# Minibinder design against a ketosteroid isomerase-related protein

The target is a ketosteroid isomerase-related protein from Pseudomonadota.

Target sequence: MELMAVAKQLVERVRDGDGTRLLDEIYDEDARSIEAWSPEGQDRETRGLDALRGKHAWWDEHMETHAMEVEGPFPHGRDKFALIYQVDATDRSNDQRFQMREVAVYTVADGKITREEFFYDRPG

Starting binder: MEEEIRRVMEGMSPEERRIMEEYLRALERIERELPAGELSERERGILSSILSIMSEALEDYVEGEGSQRLIRVYMEIYRRAMRRLSR

Backbone model:
Amino acid sequence: MELMAVAKQLVERVRDGDGTRLLDEIYDEDARSIEAWSPEGQDRETRGLDALRGKHAWWDEHMETHAMEVEGPFPHGRDKFALIYQVDATDRSNDQRFQMREVAVYTVADGKITREEFFYDRPG
Amino acid sequence: MEEEIRRVMEGMSPEERRIMEEYLRALERIERELPAGELSERERGILSSILSIMSEALEDYVEGEGSQRLIRVYMEIYRRAMRRLSR
Repeated sequence: MELMAVAKQLVERVRDGDGTRLLDEIYDEDARSIEAWSPEGQDRETRGLDALRGKHAWWDEHMETHAMEVEGPFPHGRDKFALIYQVDATDRSNDQRFQMREVAVYTVADGKITREEFFYDRPG
Repeated sequence: MEEEIRRVMEGMSPEERRIMEEYLRALERIERELPAGELSERERGILSSILSIMSEALEDYVEGEGSQRLIRVYMEIYRRAMRRLSR
């Protein structure tokens, strides 16, 4: 599966609100996920599909997502594509609504996403 | 790469050229500030990552594959990161 075919599948599933199912279909079992920031003493990188599912479950538990808009896909080098996400959500712990924009860069090998890296400025 | 960038910029509107000029200046600044100094290891790592993605986006643009939209968002991320690191 070519780079942009993987990218289009991801975009479609994000727009449909069903991105978790794609973890099993288009992500490598050892895929890495890198956040722009992490709590002190914690690694910015998460490895493996189980850990990635955990990140998705954490978001669903702690956040109410009002909108998740995606722009792209944008080619980024030969084996990467970028998406621009616009998130509108409420943090359940303090009921504060926020908007965030980030770039996600995905690396594809053998038709599977092997790496995702997020770029954003931490609020505050 | 400088001559190729100059050729690409000649085909841009004035607004697009201004954005690309800011982008080039941002790349130069990040590259200069990655050496040792006042930044923590973590901060240098973040700037190194930003430099890498911005450089690759520029190369894509020079090769005719790039996106002005992506470049603008990278500039936004860069500006916010630098304000945070300057505090």

Every structure and binding outcome described here is a computational prediction, not a measurement.

## 1. L70H

Leu70, on binder helix 4, rests against the target's Phe74, Ala82, Ile84 and Val103. With histidine there, computed binding goes down sharply from that of the parent, the best design so far. No reliable bound structure emerges. A polar ring probably suits this hydrophobic patch poorly.

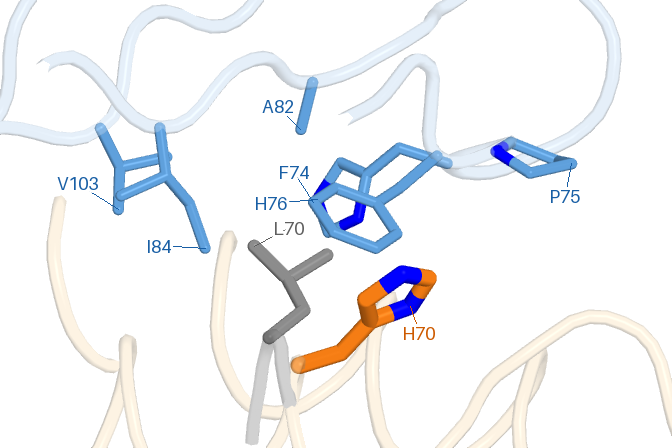
L70H overlaid on the parent's pose near target Phe74, Ala82, Ile84 and Val103, with the old side chain gray, the new one orange and target residues blue. These views use one predicted model apiece and draw its polar contacts as dashes; the text follows the consensus of the predictions, so the two can differ.

## 2. I53F

Ile53, on helix 3, lies against target His76 and Phe119. The phenylalanine candidate is predicted to bind far more weakly, and its placement is uncertain. The larger, rigid ring may not fit the space that isoleucine fills.

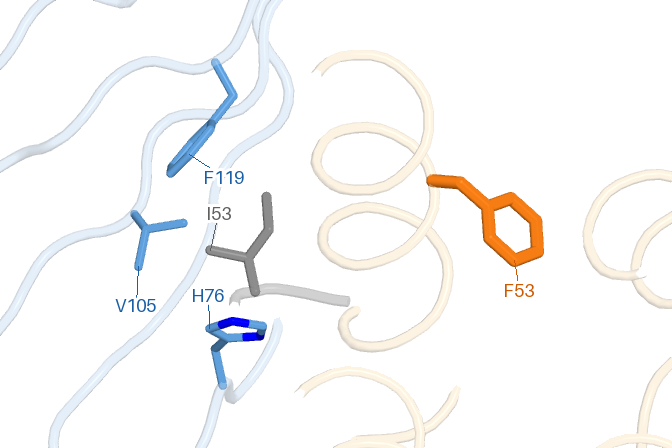
I53F on the parent's pose, with target His76, Val105 and Phe119.

## 3. I50F

Ile50, also on helix 3, only grazes target Phe119. This edit is expected to hurt badly, leaving no dependable model of the complex. Such a light contact does not explain the loss, though extra bulk could disturb the binder's own packing.

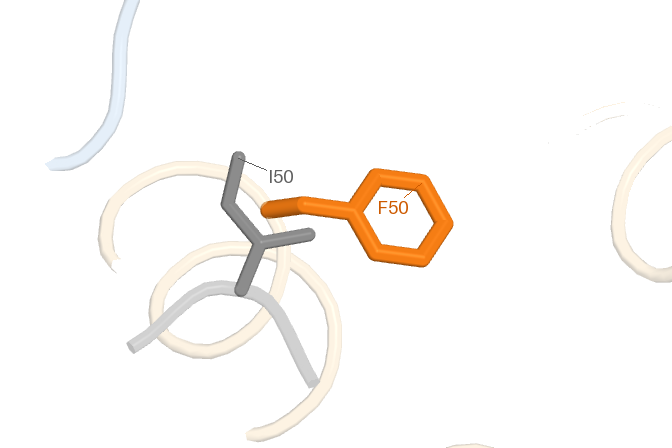
I50F on the parent's pose, with no target residue near enough to draw.

## 4. R84Y

Near the end of helix 4, Arg84 leans on target Trp37 and sits close to the like-charged target Arg122. Tyrosine is expected to make a much weaker binder, with no clear docking position. Removing a possible repulsion is apparently not enough, and arginine's flexibility may matter more.

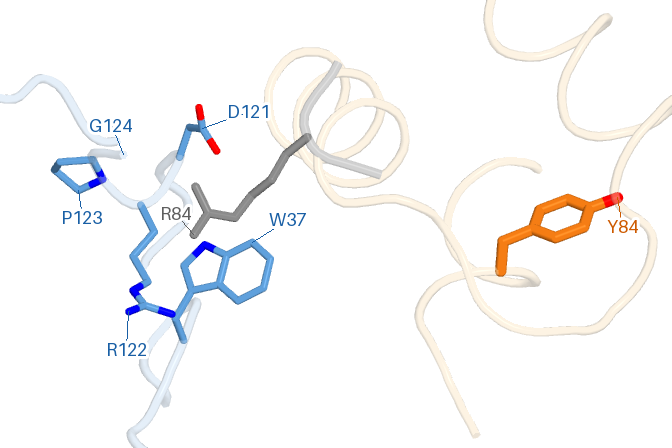
R84Y on the parent's pose, with target Trp37, Asp121 and Arg122.

## 5. D60Y

Asp60, on helix 3, touches target His76 and hydrogen-bonds to the backbone of target Gly77. Computed binding drops steeply with tyrosine, and the binding mode is unresolved. A long aromatic side chain is unlikely to reproduce aspartate's short polar reach.

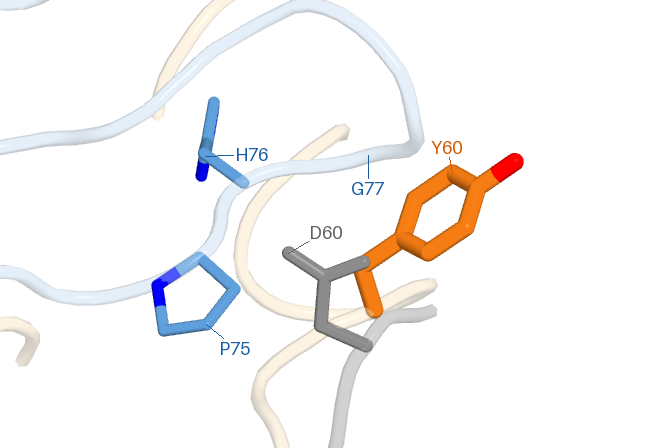
D60Y beside target Pro75, His76 and Gly77.

## 6. S49Y

The small Ser49 of helix 3 sits against target Phe119. This candidate is predicted to bind much more weakly than the parent. Tyr49 contacts both Phe119 and Glu117 on the target and hydrogen-bonds to the latter, but binder Ile46 loses target Trp37. The ring may gain its contacts at the expense of the helix's overall fit.

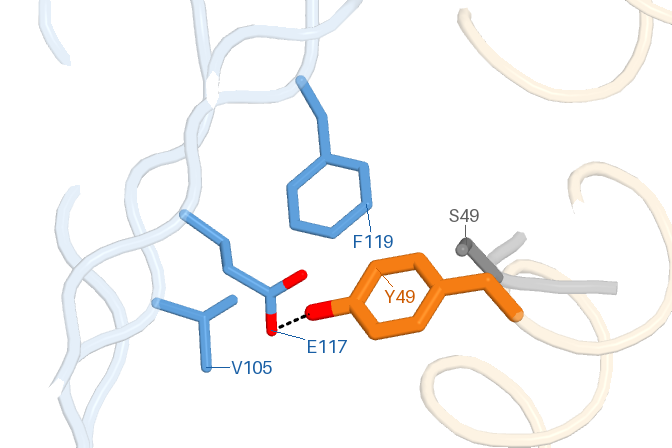
S49Y with target Val105, Glu117 and Phe119.

## 7. S67Y

Ser67, in the binder loop before helix 4, touches target Phe74. Tyrosine is expected to hurt greatly, and the complex cannot be modelled with confidence. Although aromatic rings can stack, this loop may have room only for something small.

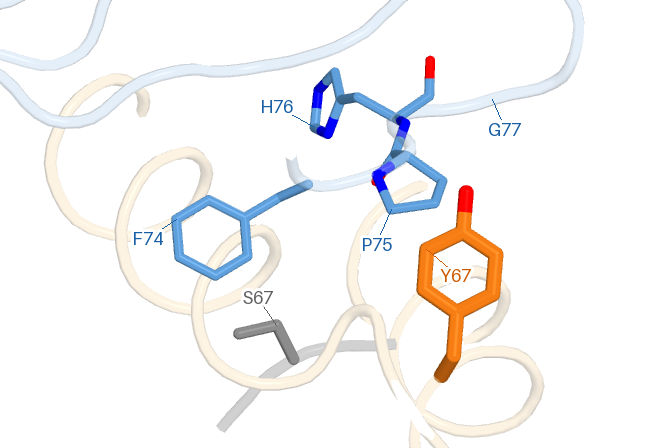
S67Y on the parent's pose, with target Phe74, Pro75, His76 and Gly77.

## 8. R84F

Phenylalanine replaces the helix 4 arginine that touches target Trp37 near target Arg122. Computed binding goes down a long way, without a trustworthy pose. Since tyrosine fares similarly, the likely problem is the ring or the loss of arginine, rather than tyrosine's hydroxyl.

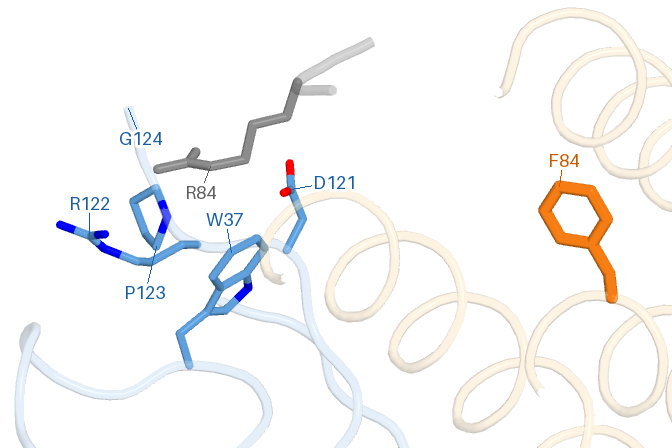
R84F on the parent's pose, with target Trp37, Asp121 and Arg122.

## 9. L70M

Methionine takes the place of Leu70 against target Phe74, Ala82, Ile84 and Val103. The result is expected to be a far weaker binder. The binder shifts, and Met70 keeps only Phe74. Binder Arg42 loses a hydrogen bond to target Ser38, while binder Ile46 and Ser49 leave target Trp37 and Phe119, respectively. Together with L70H, this suggests that the patch needs leucine's branched shape as well as its hydrophobicity.

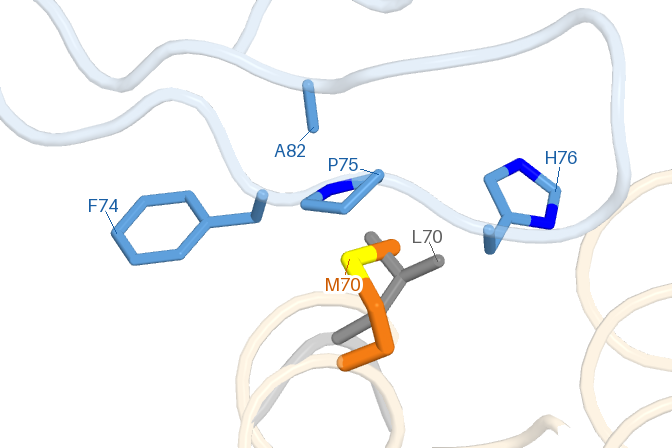
L70M with the parent overlaid on the new pose, near target Phe74, Pro75, His76 and Ala82.

## 10. E56S

Glu56, on helix 3, lies along target His76 and Gly77 and forms a salt bridge with target Lys80. With serine, the candidate is predicted to bind more weakly. Ser56 touches and hydrogen-bonds to His76 but reaches neither Gly77 nor Lys80, and binder Arg42 loses a hydrogen bond to target Ser38. Serine is probably too short to cover this surface.

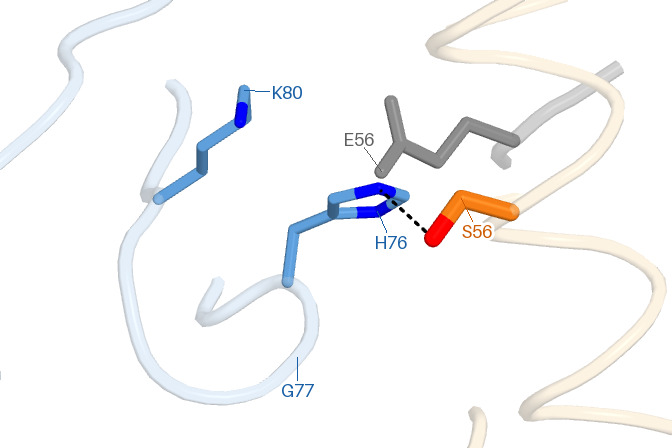
E56S with target His76, Gly77 and Lys80.

## 11. I77H

Ile77, on helix 4, nestles against target Val103 and Phe119. Histidine sends computed binding sharply down, and no convincing complex forms. As at position 70, a polar ring seems a poor match for nonpolar neighbours.

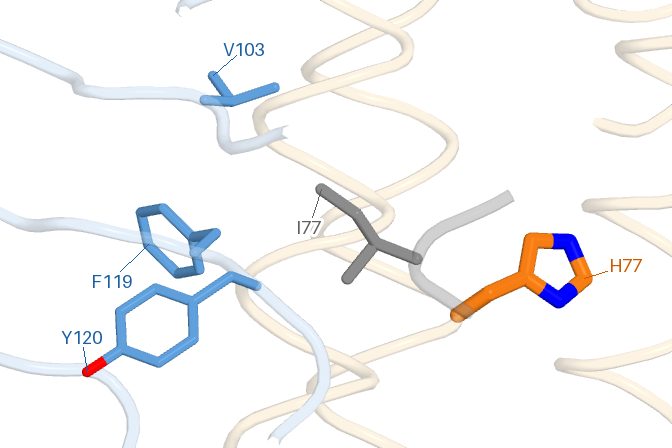
I77H on the parent's pose, with target Val103, Phe119 and Tyr120.

## 12. A57P

Ala57, within helix 3, just brushes target His76. Proline is expected to hurt severely, and the binder's position becomes uncertain. Lacking a backbone NH, proline probably distorts a helix that carries much of the interface.

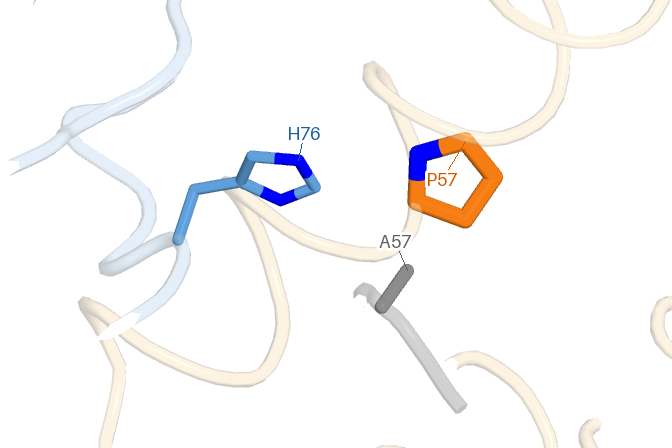
A57P on the parent's pose, beside target His76.

## 13. D60P

Proline replaces Asp60, which contacts target His76 and bonds to the target's Gly77 backbone. This candidate is predicted to bind far more weakly and has no well-defined pose. Like tyrosine, proline removes the carboxylate, and it may also strain helix 3.

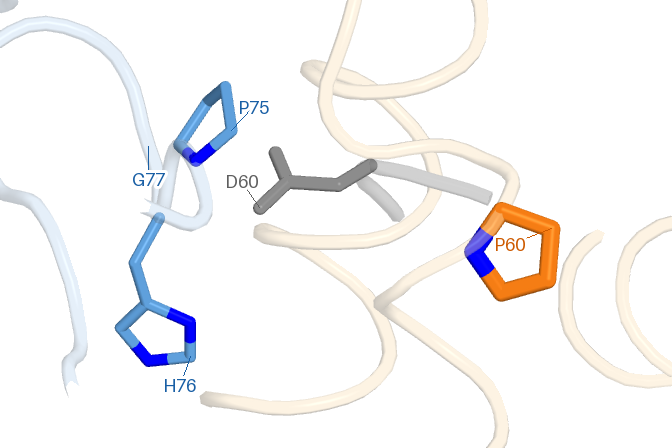
D60P on the parent's pose, with target Pro75, His76 and Gly77.

## 14. L27I

Leu27, on helix 2, makes no consistent contact with the target. Computed binding goes up with isoleucine, and this candidate becomes the parent. Ile27 also has no lasting target contact, and binder Arg42 loses a hydrogen bond to target Ser38. The contacts do not explain the gain, which might come from altered packing within the binder.

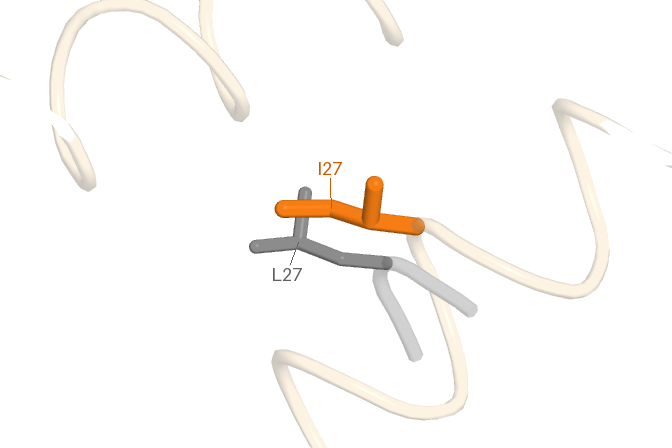
L27I, with no target residue within drawing range.

## 15. S49Y

In the parent carrying L27I, Ser49 touches target Phe119 and hydrogen-bonds to target Glu117. Tyrosine is expected to give a much weaker binder. Tyr49 contacts only Glu117, without the hydrogen bond, and the binder moves. Its Ile53 loses target Phe119, and its Ser67 and Leu70 lose target Phe74. In both parents, tyrosine appears too bulky for helix 3 to sit well.

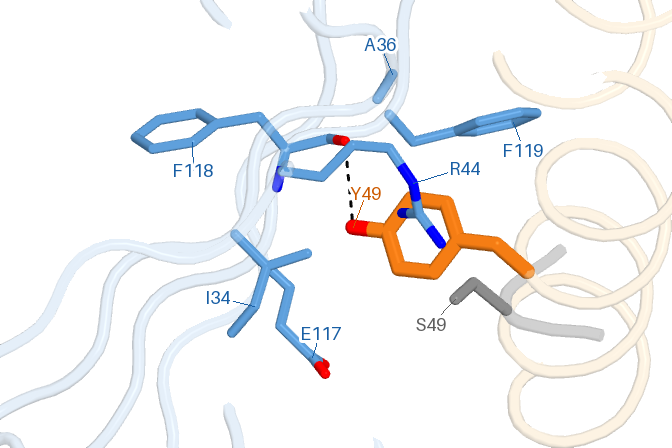
S49Y with target Arg44, Glu117 and Phe119.

## 16. E56M

In the same parent, Glu56 lies against target His76, Gly77 and Lys80, pairing with the lysine's charge but also approaching the negative target Asp79. The methionine candidate is predicted to bind more tightly, and the edit is kept.

Met56 rests on His76 and Lys80. Binder Asp60 trades its hydrogen bond to the target's Gly77 backbone for one to His76, and binder Leu70 loses target Ala82. Methionine probably helps by keeping glutamate's reach while removing the repulsion from Asp79. Serine also removed the charge, in the earlier parent, yet computed binding fell, so length seems important and the salt bridge dispensable.

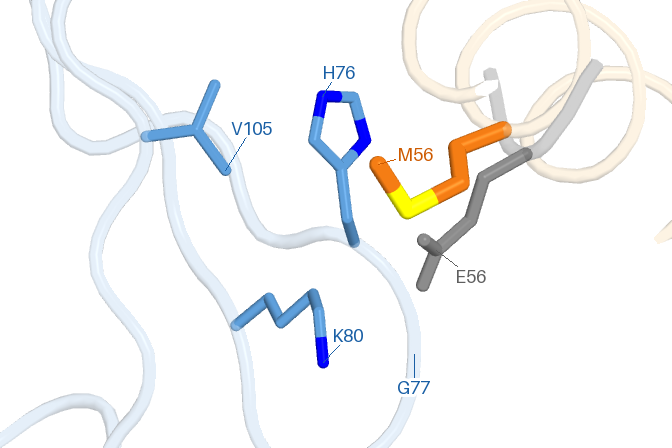
E56M with target His76, Gly77, Lys80 and Val105.

## The resulting design

The best design carries L27I + E56M. It has a confidently modelled interface and is predicted to bind far more tightly than the starting binder.

Final sequence: MEEEIRRVMEGMSPEERRIMEEYLRAIERIERELPAGELSERERGILSSILSIMSMALEDYVEGEGSQRLIRVYMEIYRRAMRRLSR

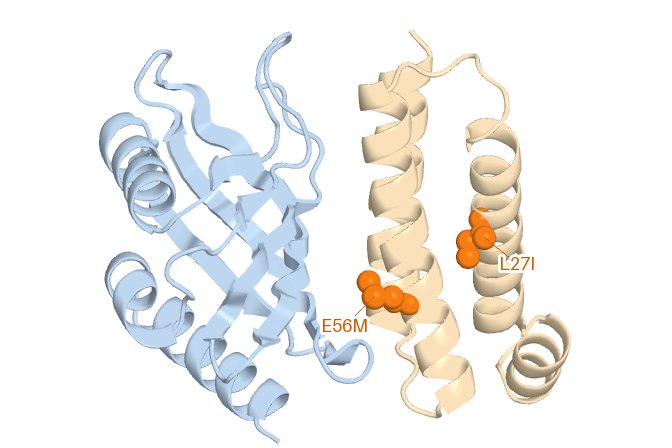
The whole final complex, with the target pale blue, the binder pale orange and the side chains that differ from the start as orange spheres.

## What the predictions favor

The predictions favor branched aliphatic side chains on the target's strands: binder Leu70 on target Phe74 and Ile84, binder Ile50 and Ile53 on target Phe119, and binder Ile77 on target Val103 and Phe119. They prefer small serines at binder positions 49 and 67 to tyrosines. Around target His76 and Lys80, they favor a long, neutral methionine at binder position 56 and a hydrogen-bonding aspartate at 60. Arginine is preferred at binder position 84, beside target Trp37, and isoleucine at 27, away from the interface.

Other contacts are present but untested by edits. Binder Arg69 and Glu76 form salt bridges with target Glu71 and Arg101, respectively, binder Tyr74 hydrogen-bonds to target His76, and binder Ile46 and Leu85 rest on target Trp37.

The changes to avoid are aromatic rings at binder positions 49, 50, 53, 60, 67 and 84, histidine on the hydrophobic patch, methionine at 70, a short side chain at 56, and proline in helix 3.